The target is phenazine biosynthesis protein PhzA from Pseudomonas fluorescens.

Target sequence: MPGSLSSGGFNDHLELRRKNRATVDQYMRTNGEDRLRRHELFTPDGSGGSWNTETGEPLVFKGHAKLAALGVWLHQCFPDWQWHNVRVFETDNPNHFWVESDGRGTTRVPGYPEGYCENHYIHSFELDNGKITQNREFMNPFEQLRALGIPVPKIKREGIPAS

Starting binder sequence: MKKRKLTDEEVKELMKKYFKIIMEKGDNPEELTEEDQEVLKEFEELMAENGSKEFFFEAWEKIMEYDPKEKKWKVKD

A model of the two together, with the target as the first chain:
């Protein structure tokens, strides 16, 4: 059962779900300068980040100070980023949502040529009373490498029929 | 010629100018003055030389504070 909601009625769960859903929807609408304040959608000690990366290690940012700095960094590196085709899936847990989306935009990462990224995303959101406690982003890191101009070698698949 | 190495104070002042531009104007290039564009270029050069997210995040923590009344991050007084 939800921890702090020891005596809520059915309508409390519906209102909680609605409040949490509004935060998820707001997160997926952040573009441009809205990313500079996106950390405000999190609890003070909440975390976000990329759960699959080219190194295989999660890249996690915990707390408002780090999340605000991340927002600035992403604003610099992906200046025209936009989410597209957003589909929100509610779960049987009113504090947990799953989102599928596409994302695209110009890449301007220091030390790399300017490029363009298109990718497919899954975001997992855990919330507490309308604030995100954990956001986990999943995507194809090879598309990020390609957008930065980094060659991605092909895996030789000996014995697999080709048409 | 390669630019001279900035002192710690010069780095701090450059980062303060950069954060102020971003927080006030975002990434809208049509709102950036020629002076703003020079600051952004210097920031890119600084990051290319010192290049880590750790450097960027440490600078943020030292320079920025949250203003709960205005609900925004600002450069410390």
């Amino acid at each position: 059962m939800p921890g702090s909601l020891s005596s809520g009625g059915f309508n409390d769960h519906l209102e909680l779900r609605r409040k949490n859903r509004a935060t998820v929807d707001q997160y997926m609408r952040t573009n441009g300068e809205d990313r500079l304040r996106r950390h405000e959608l999190f609890t003070p000690d909440g975390s976000g980040g990329s759960w699959n990366t080219e190194t295989g290690e999660p890249l996690v940012f915990k707390g408002h100070a780090k999340l605000a700095a991340l927002g600035v960094w992403l604003h610099q590196c992906f200046p025209d980023w936009q989410w597209h085709n957003v589909r929100v899936f509610e779960t049987d847990n009113p504090n947990h949502f799953w989102v599928e989306s596409d994302g695209r935009g110009t890449t301007r990462v220091p030390g790399y040529p300017e490029g363009y990224c298109e990718n497919h995303y899954i975001h997992s959101f855990e919330l507490d009373n309308g604030k995100i406690t954990q956001n986990r982003e999943f995507m194809n890191p090879f598309e990020q490498l390609r957008a930065l101009g980094i060659p991605v070698p092909k895996i030789k698949r000996e014995g697999i029929p080709a048409s | 010629m390669k630019k001279r190495k900035l002192t710690d104070e010069e780095v701090k002042e450059l980062m303060k100018k950069y954060f102020k531009i971003i927080m006030e104007k975002g990434d809208n290039p049509e709102e950036l003055t020629e002076e703003d564009q020079e600051v952004l270029k210097e920031f890119e050069e600084l990051m290319a030389e010192n290049g880590s997210k750790e450097f960027f995040f440490e600078a943020w923590e030292k320079i920025m504070e949250y203003d709960p009344k205005e609900k925004k991050w600002k450069v410390k007084d």

Every structure and binding outcome here comes from prediction, not measurement.

The first mutant carries K69E, at a binder loop lysine that makes no lasting contact with the target. Predicted affinity is about the same, so the starting design remains the baseline. Glu69 finds no partner either, which probably explains why reversing the charge matters so little.

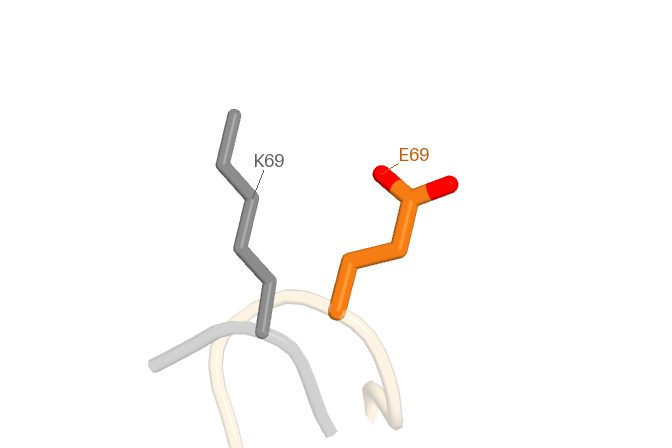
K69E, with the old side chain gray and the new one orange; target residues, blue in the close-ups, are too distant to appear here. Dashes in these pictures mark polar contacts in a single prediction; some don't hold up in repeat predictions, and the text doesn't count them.

F56K changes a phenylalanine in the binder's third helix that rests against target Val72 and Trp73. Predicted binding is weaker, and the change is dropped. The binder can no longer be placed reliably, probably because a charged lysine suits this nonpolar patch poorly.

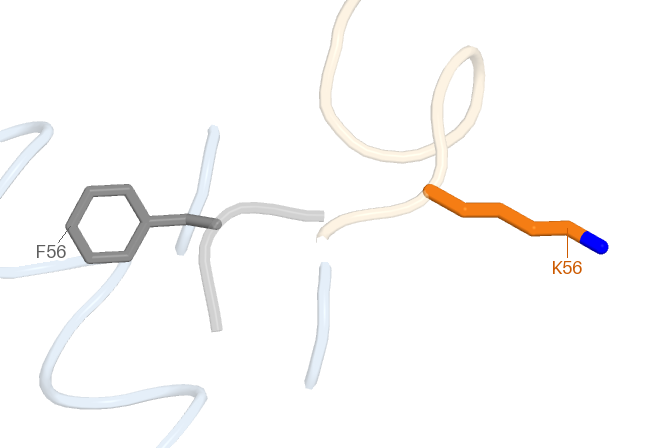
F56K, with the old binder overlaid on the new pose and no target residue near enough to draw.

Next door, F57E replaces a ring that lies against target Phe61, Ala69 and Leu70. This mutant ranks lower and is discarded. Its position on the target is uncertain, plausibly because burying a carboxylate among hydrophobic side chains is costly.

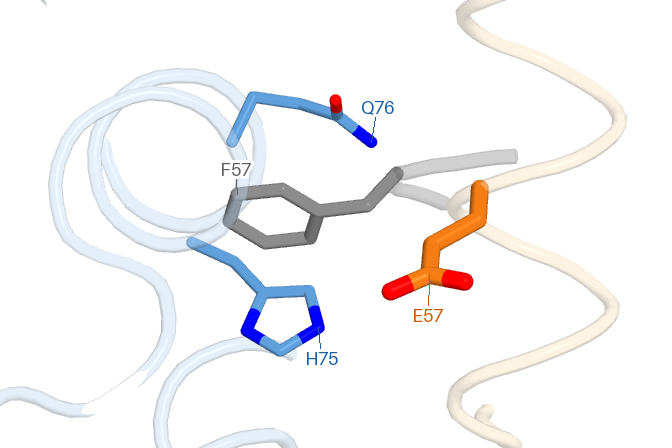
F57E near target His75 and Gln76, with the old binder overlaid on the new pose.

W60M alters the same helix, where binder Trp60 covers target Ala68, Ala69 and Val72 and hydrogen bonds to the backbone of Ala65. The change is predicted to impair binding and is not kept. No dependable pose emerges. Hydrophobicity alone seems insufficient, since methionine offers neither the broad ring nor its NH donor.

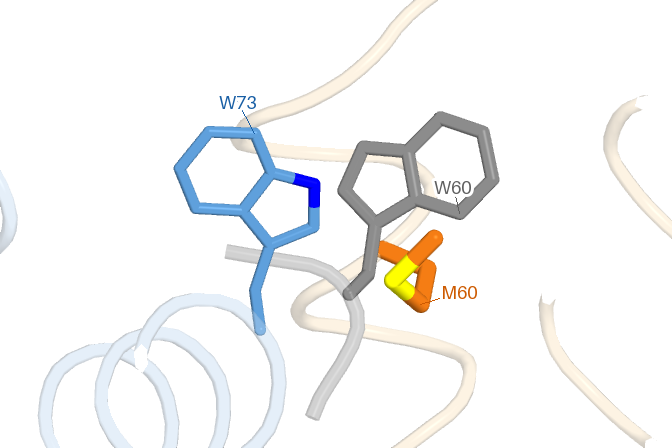
W60M near target Trp73, with the old binder overlaid on the new pose.

D27S shortens a binder loop residue that both leans on target His75 and hydrogen bonds to it. Predicted affinity is much higher, and this mutant becomes the baseline. Ser27 keeps the hydrogen bond without the packing. A small, neutral hydroxyl may pay less to shed water than aspartate, and may avoid repulsion from nearby target Glu33.

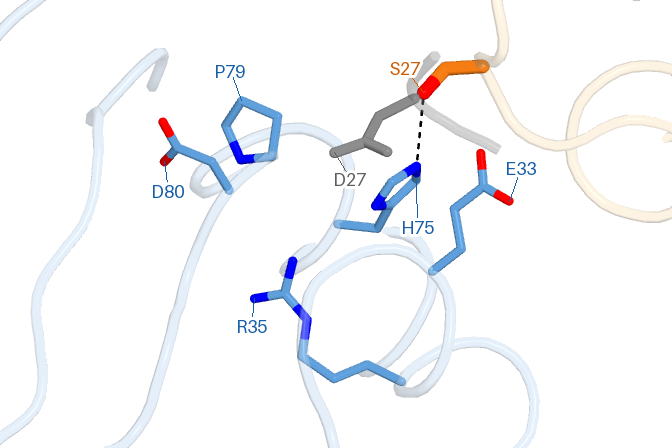
D27S with target Glu33, Arg35, His75, Pro79 and Asp80.

E44S and K53M come together. Binder Glu44, in the second helix, has no stable target contact, while Lys53, in the third, lies against target Trp73. Predicted binding is stronger, and both changes join the baseline. Met53 reaches target Phe61 as well as Trp73, binder Phe57 gains contact with target Lys66, and Ser44 remains unengaged. Methionine's fit against aromatic rings is the likelier cause, though neither change is tested alone.

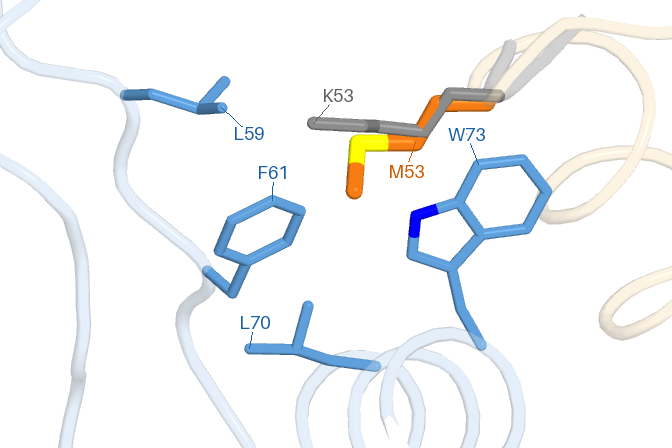
K53M with target Leu59, Phe61, Leu70 and Trp73.

The next mutant pairs P29E, at a loop position without lasting target contact, with A48S, at a second-helix alanine that grazes target Pro110 and Gly111. It ranks about level with the baseline, which stays. Glu29 gains no partner and Ser48 only brushes Gly111, suggesting that both sites are peripheral. Binder Ser27 trades its hydrogen bond to target His75 for one to Glu33.

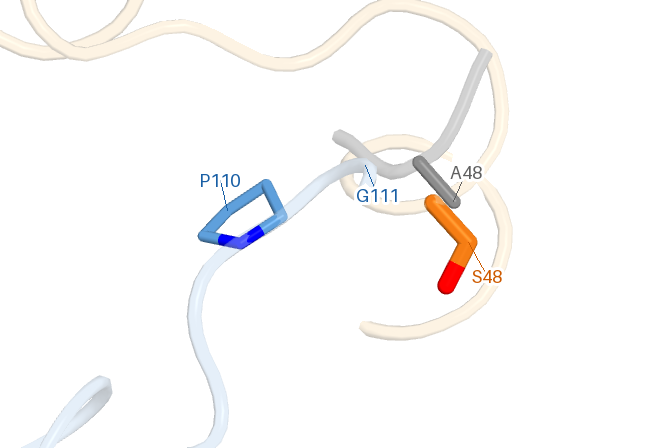
A48S with target Pro110 and Gly111.

W73Y changes the binder's own Trp73, a strand residue that hydrogen bonds to target His39 and sits against His64, Ala65 and Ala68. Predicted affinity hardly moves, and tryptophan is retained. Tyr73 touches the same residues but bonds to the backbone of target Ala65, so another aromatic donor appears able to serve here.

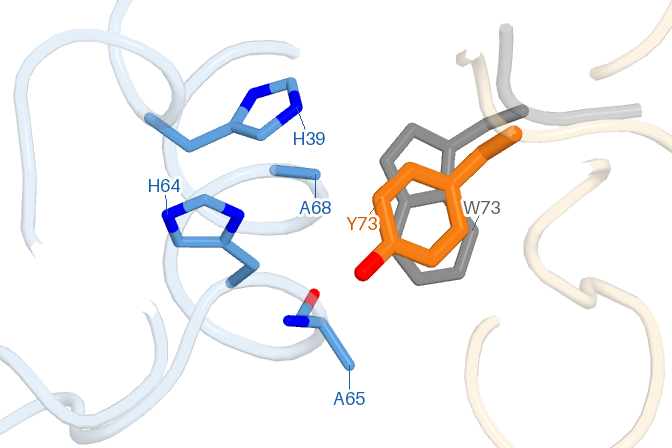
Binder W73Y with target His39, His64, Ala65 and Ala68.

G26D and N28D flank binder Ser27. Gly26 lightly touches target Glu33 and Leu36, and Asn28 just reaches Glu33. The pair is predicted to impair binding severely and is rejected. Asp26 hydrogen bonds to target His75 and Gln76, Asp28 has no stable partner, and Ser27 loses His75 while altering how it bonds to Glu33. Negative charge near Glu33, or the loss of glycine's flexibility, may outweigh the new bonds.

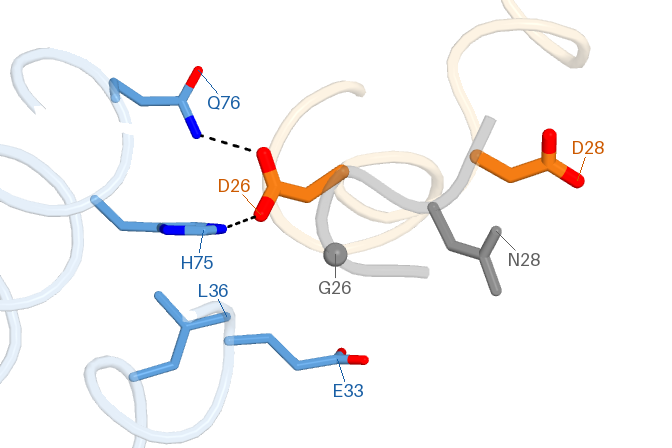
G26D and N28D with target Glu33, Leu36, His75 and Gln76.

W60M is now made on the current baseline, again removing the ring that spans target Ala68, Ala69 and Val72 and bonds to the Ala65 backbone. Predicted binding is far weaker, so Trp60 stays. The binder once more lacks a reliable placement, which suggests that the gains elsewhere cannot replace this anchor.

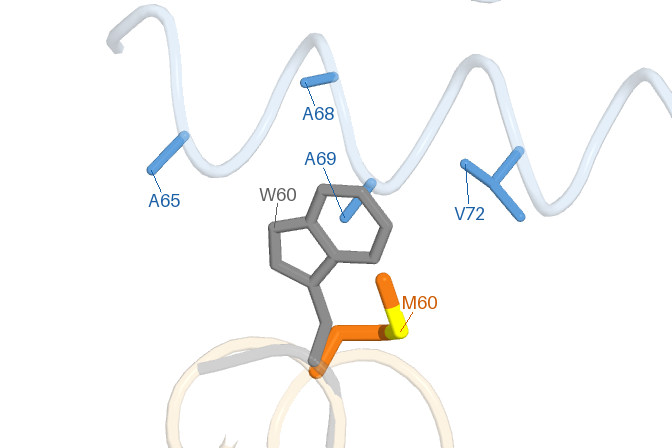
W60M with target Ala65, Ala68, Ala69 and Val72.

I22Y changes a first-helix residue touching target Leu36 and Val72, and its companion F43S removes a second-helix ring resting on target Gln76. The ranking is essentially unchanged, and neither is adopted. Tyr22 keeps the isoleucine's partners, extends to Gln76 and hydrogen bonds to target His75. Ser43 makes no lasting contact, and binder Ser27 loses its His75 bond, so gains and losses may cancel.

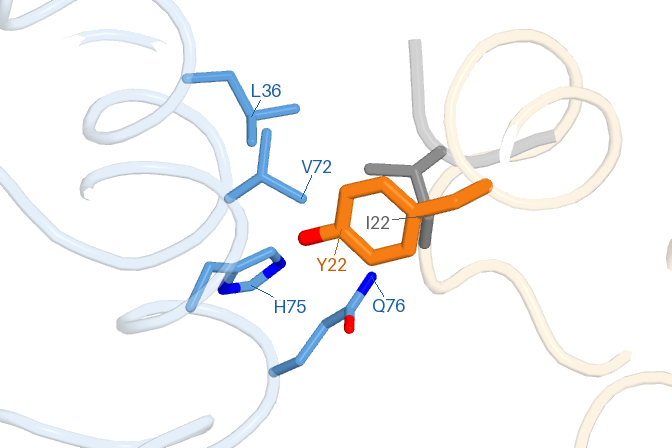
I22Y with target Leu36, Val72, His75 and Gln76.

In the mutant combining M23V and S52W, both old residues make only glancing contact: first-helix Met23 with target Val72, and loop Ser52 with target Trp73. Predicted affinity is much lower, and the baseline stands. Val23 loses touch, while Trp52 presses against target Trp73, Cys77 and Pro110. Binder Met47 leaves target Trp73, Met53 leaves Phe61, and Phe43 leaves Gln76. The bulky ring may displace useful packing, but M23V could also contribute.

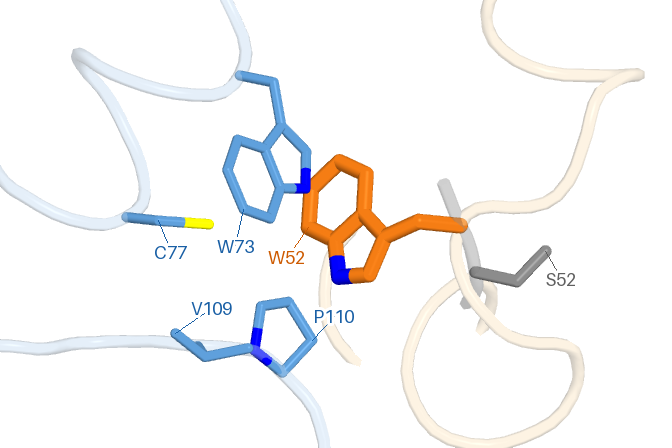
S52W with target Trp73, Cys77, Val109 and Pro110.

F57I replaces the third-helix ring that now contacts target Phe61, Lys66, Ala69 and Leu70. It is predicted to improve binding and enters the baseline. Ile57 keeps these partners except Leu70, binder Glu61 comes against target Lys66, and binder Phe43 leaves target Gln76. Unlike glutamate, isoleucine preserves the site's nonpolar character, and its smaller size may let the helix settle differently.

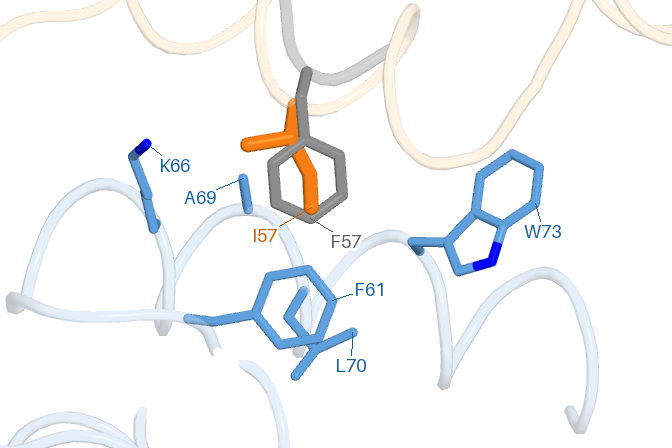
F57I with target Phe61, Lys66, Ala69, Leu70 and Trp73.

R4K, at a loop residue with no regular target partner, accompanies I57F, which reverts the isoleucine touching target Phe61, Lys66 and Ala69. Predicted binding is similar, so the baseline keeps Arg4 and Ile57. Lys4 stays unengaged and Phe57 regains target Leu70, while binder Tyr18 and Trp60 lose their hydrogen bonds to the target. The contacts do not explain why reversal carries no clear cost, so isoleucine's advantage deserves caution.

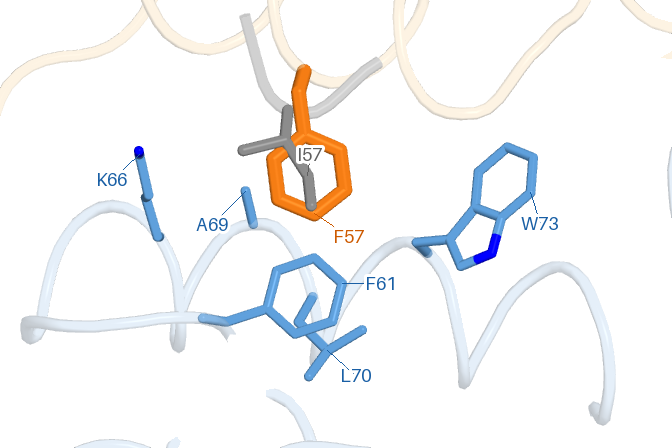
I57F with target Phe61, Lys66, Ala69, Leu70 and Trp73.

S52I and M53I change neighbors at the start of the third helix, where Ser52 skims target Trp73 and Met53 contacts target Phe61 and Trp73. This mutant ranks far lower and is set aside. Ile52 meets Trp73 and Ile53 retains methionine's partners, but hydrogen bonds from binder Tyr18 to target Gln76 and from the Ser27 backbone to target Glu33 disappear. Bulk at position 52 is again a suspect, although a branched residue at 53 may also strain the helix.

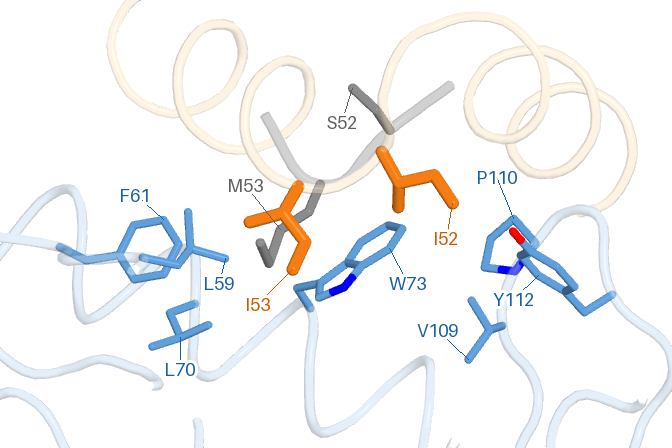
S52I and M53I with target Leu59, Phe61, Leu70, Trp73, Val109, Pro110 and Tyr112.

G26A adds a methyl group to the loop glycine that grazes target Glu33. Predicted affinity is roughly unchanged, and glycine stays. Ala26 has no persistent contact. Elsewhere, binder Ser52 gains a hydrogen bond to target Trp73, while Tyr18 and the Ser27 backbone lose theirs. This tolerance suggests that the aspartate pair suffered more from its charge than from losing glycine.

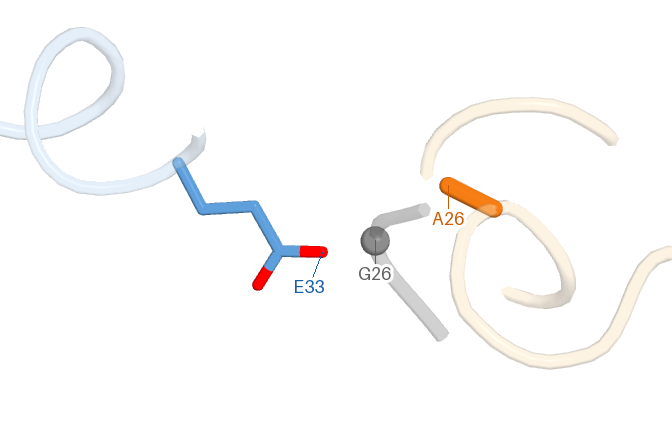
G26A with target Glu33.

The best design overall carries D27S, E44S, K53M and F57I. It ranks far higher than the start, and its interface is predicted with confidence.

Final binder sequence: MKKRKLTDEEVKELMKKYFKIIMEKGSNPEELTEEDQEVLKEFSELMAENGSMEFFIEAWEKIMEYDPKEKKWKVKD

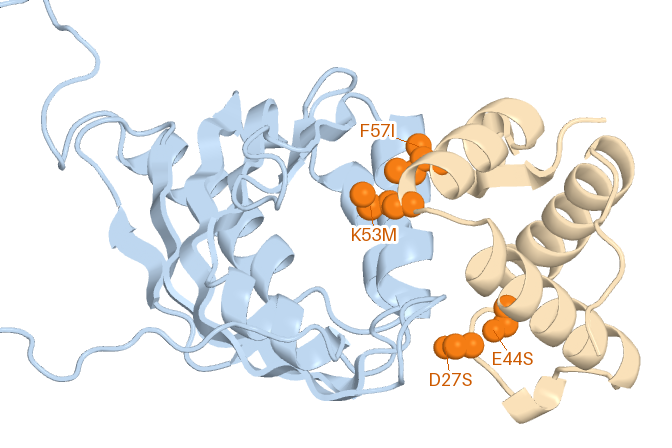
The final complex, with the target pale blue, the binder pale orange and side chains that differ from the start as orange spheres.

The predictions favor a binder whose third helix lays a nonpolar face across target Phe61, Ala68, Ala69, Val72 and Trp73. That means tryptophan at 60, reaching the target Ala65 backbone, phenylalanine at 56, isoleucine or phenylalanine at 57, and probably methionine at 53. Around this core, they favor a small, neutral serine at 27, near target Glu33 and His75, and accept tryptophan or tyrosine at binder position 73. Binder Tyr18, Met47 and Glu61 also contact the target, but their requirements are untested.

The predictions disfavor lysine at 56, glutamate at 57, methionine at 60 and aspartates in the loop from 26 to 28. Large side chains at 52 also look unfavorable, although that evidence comes only from paired changes.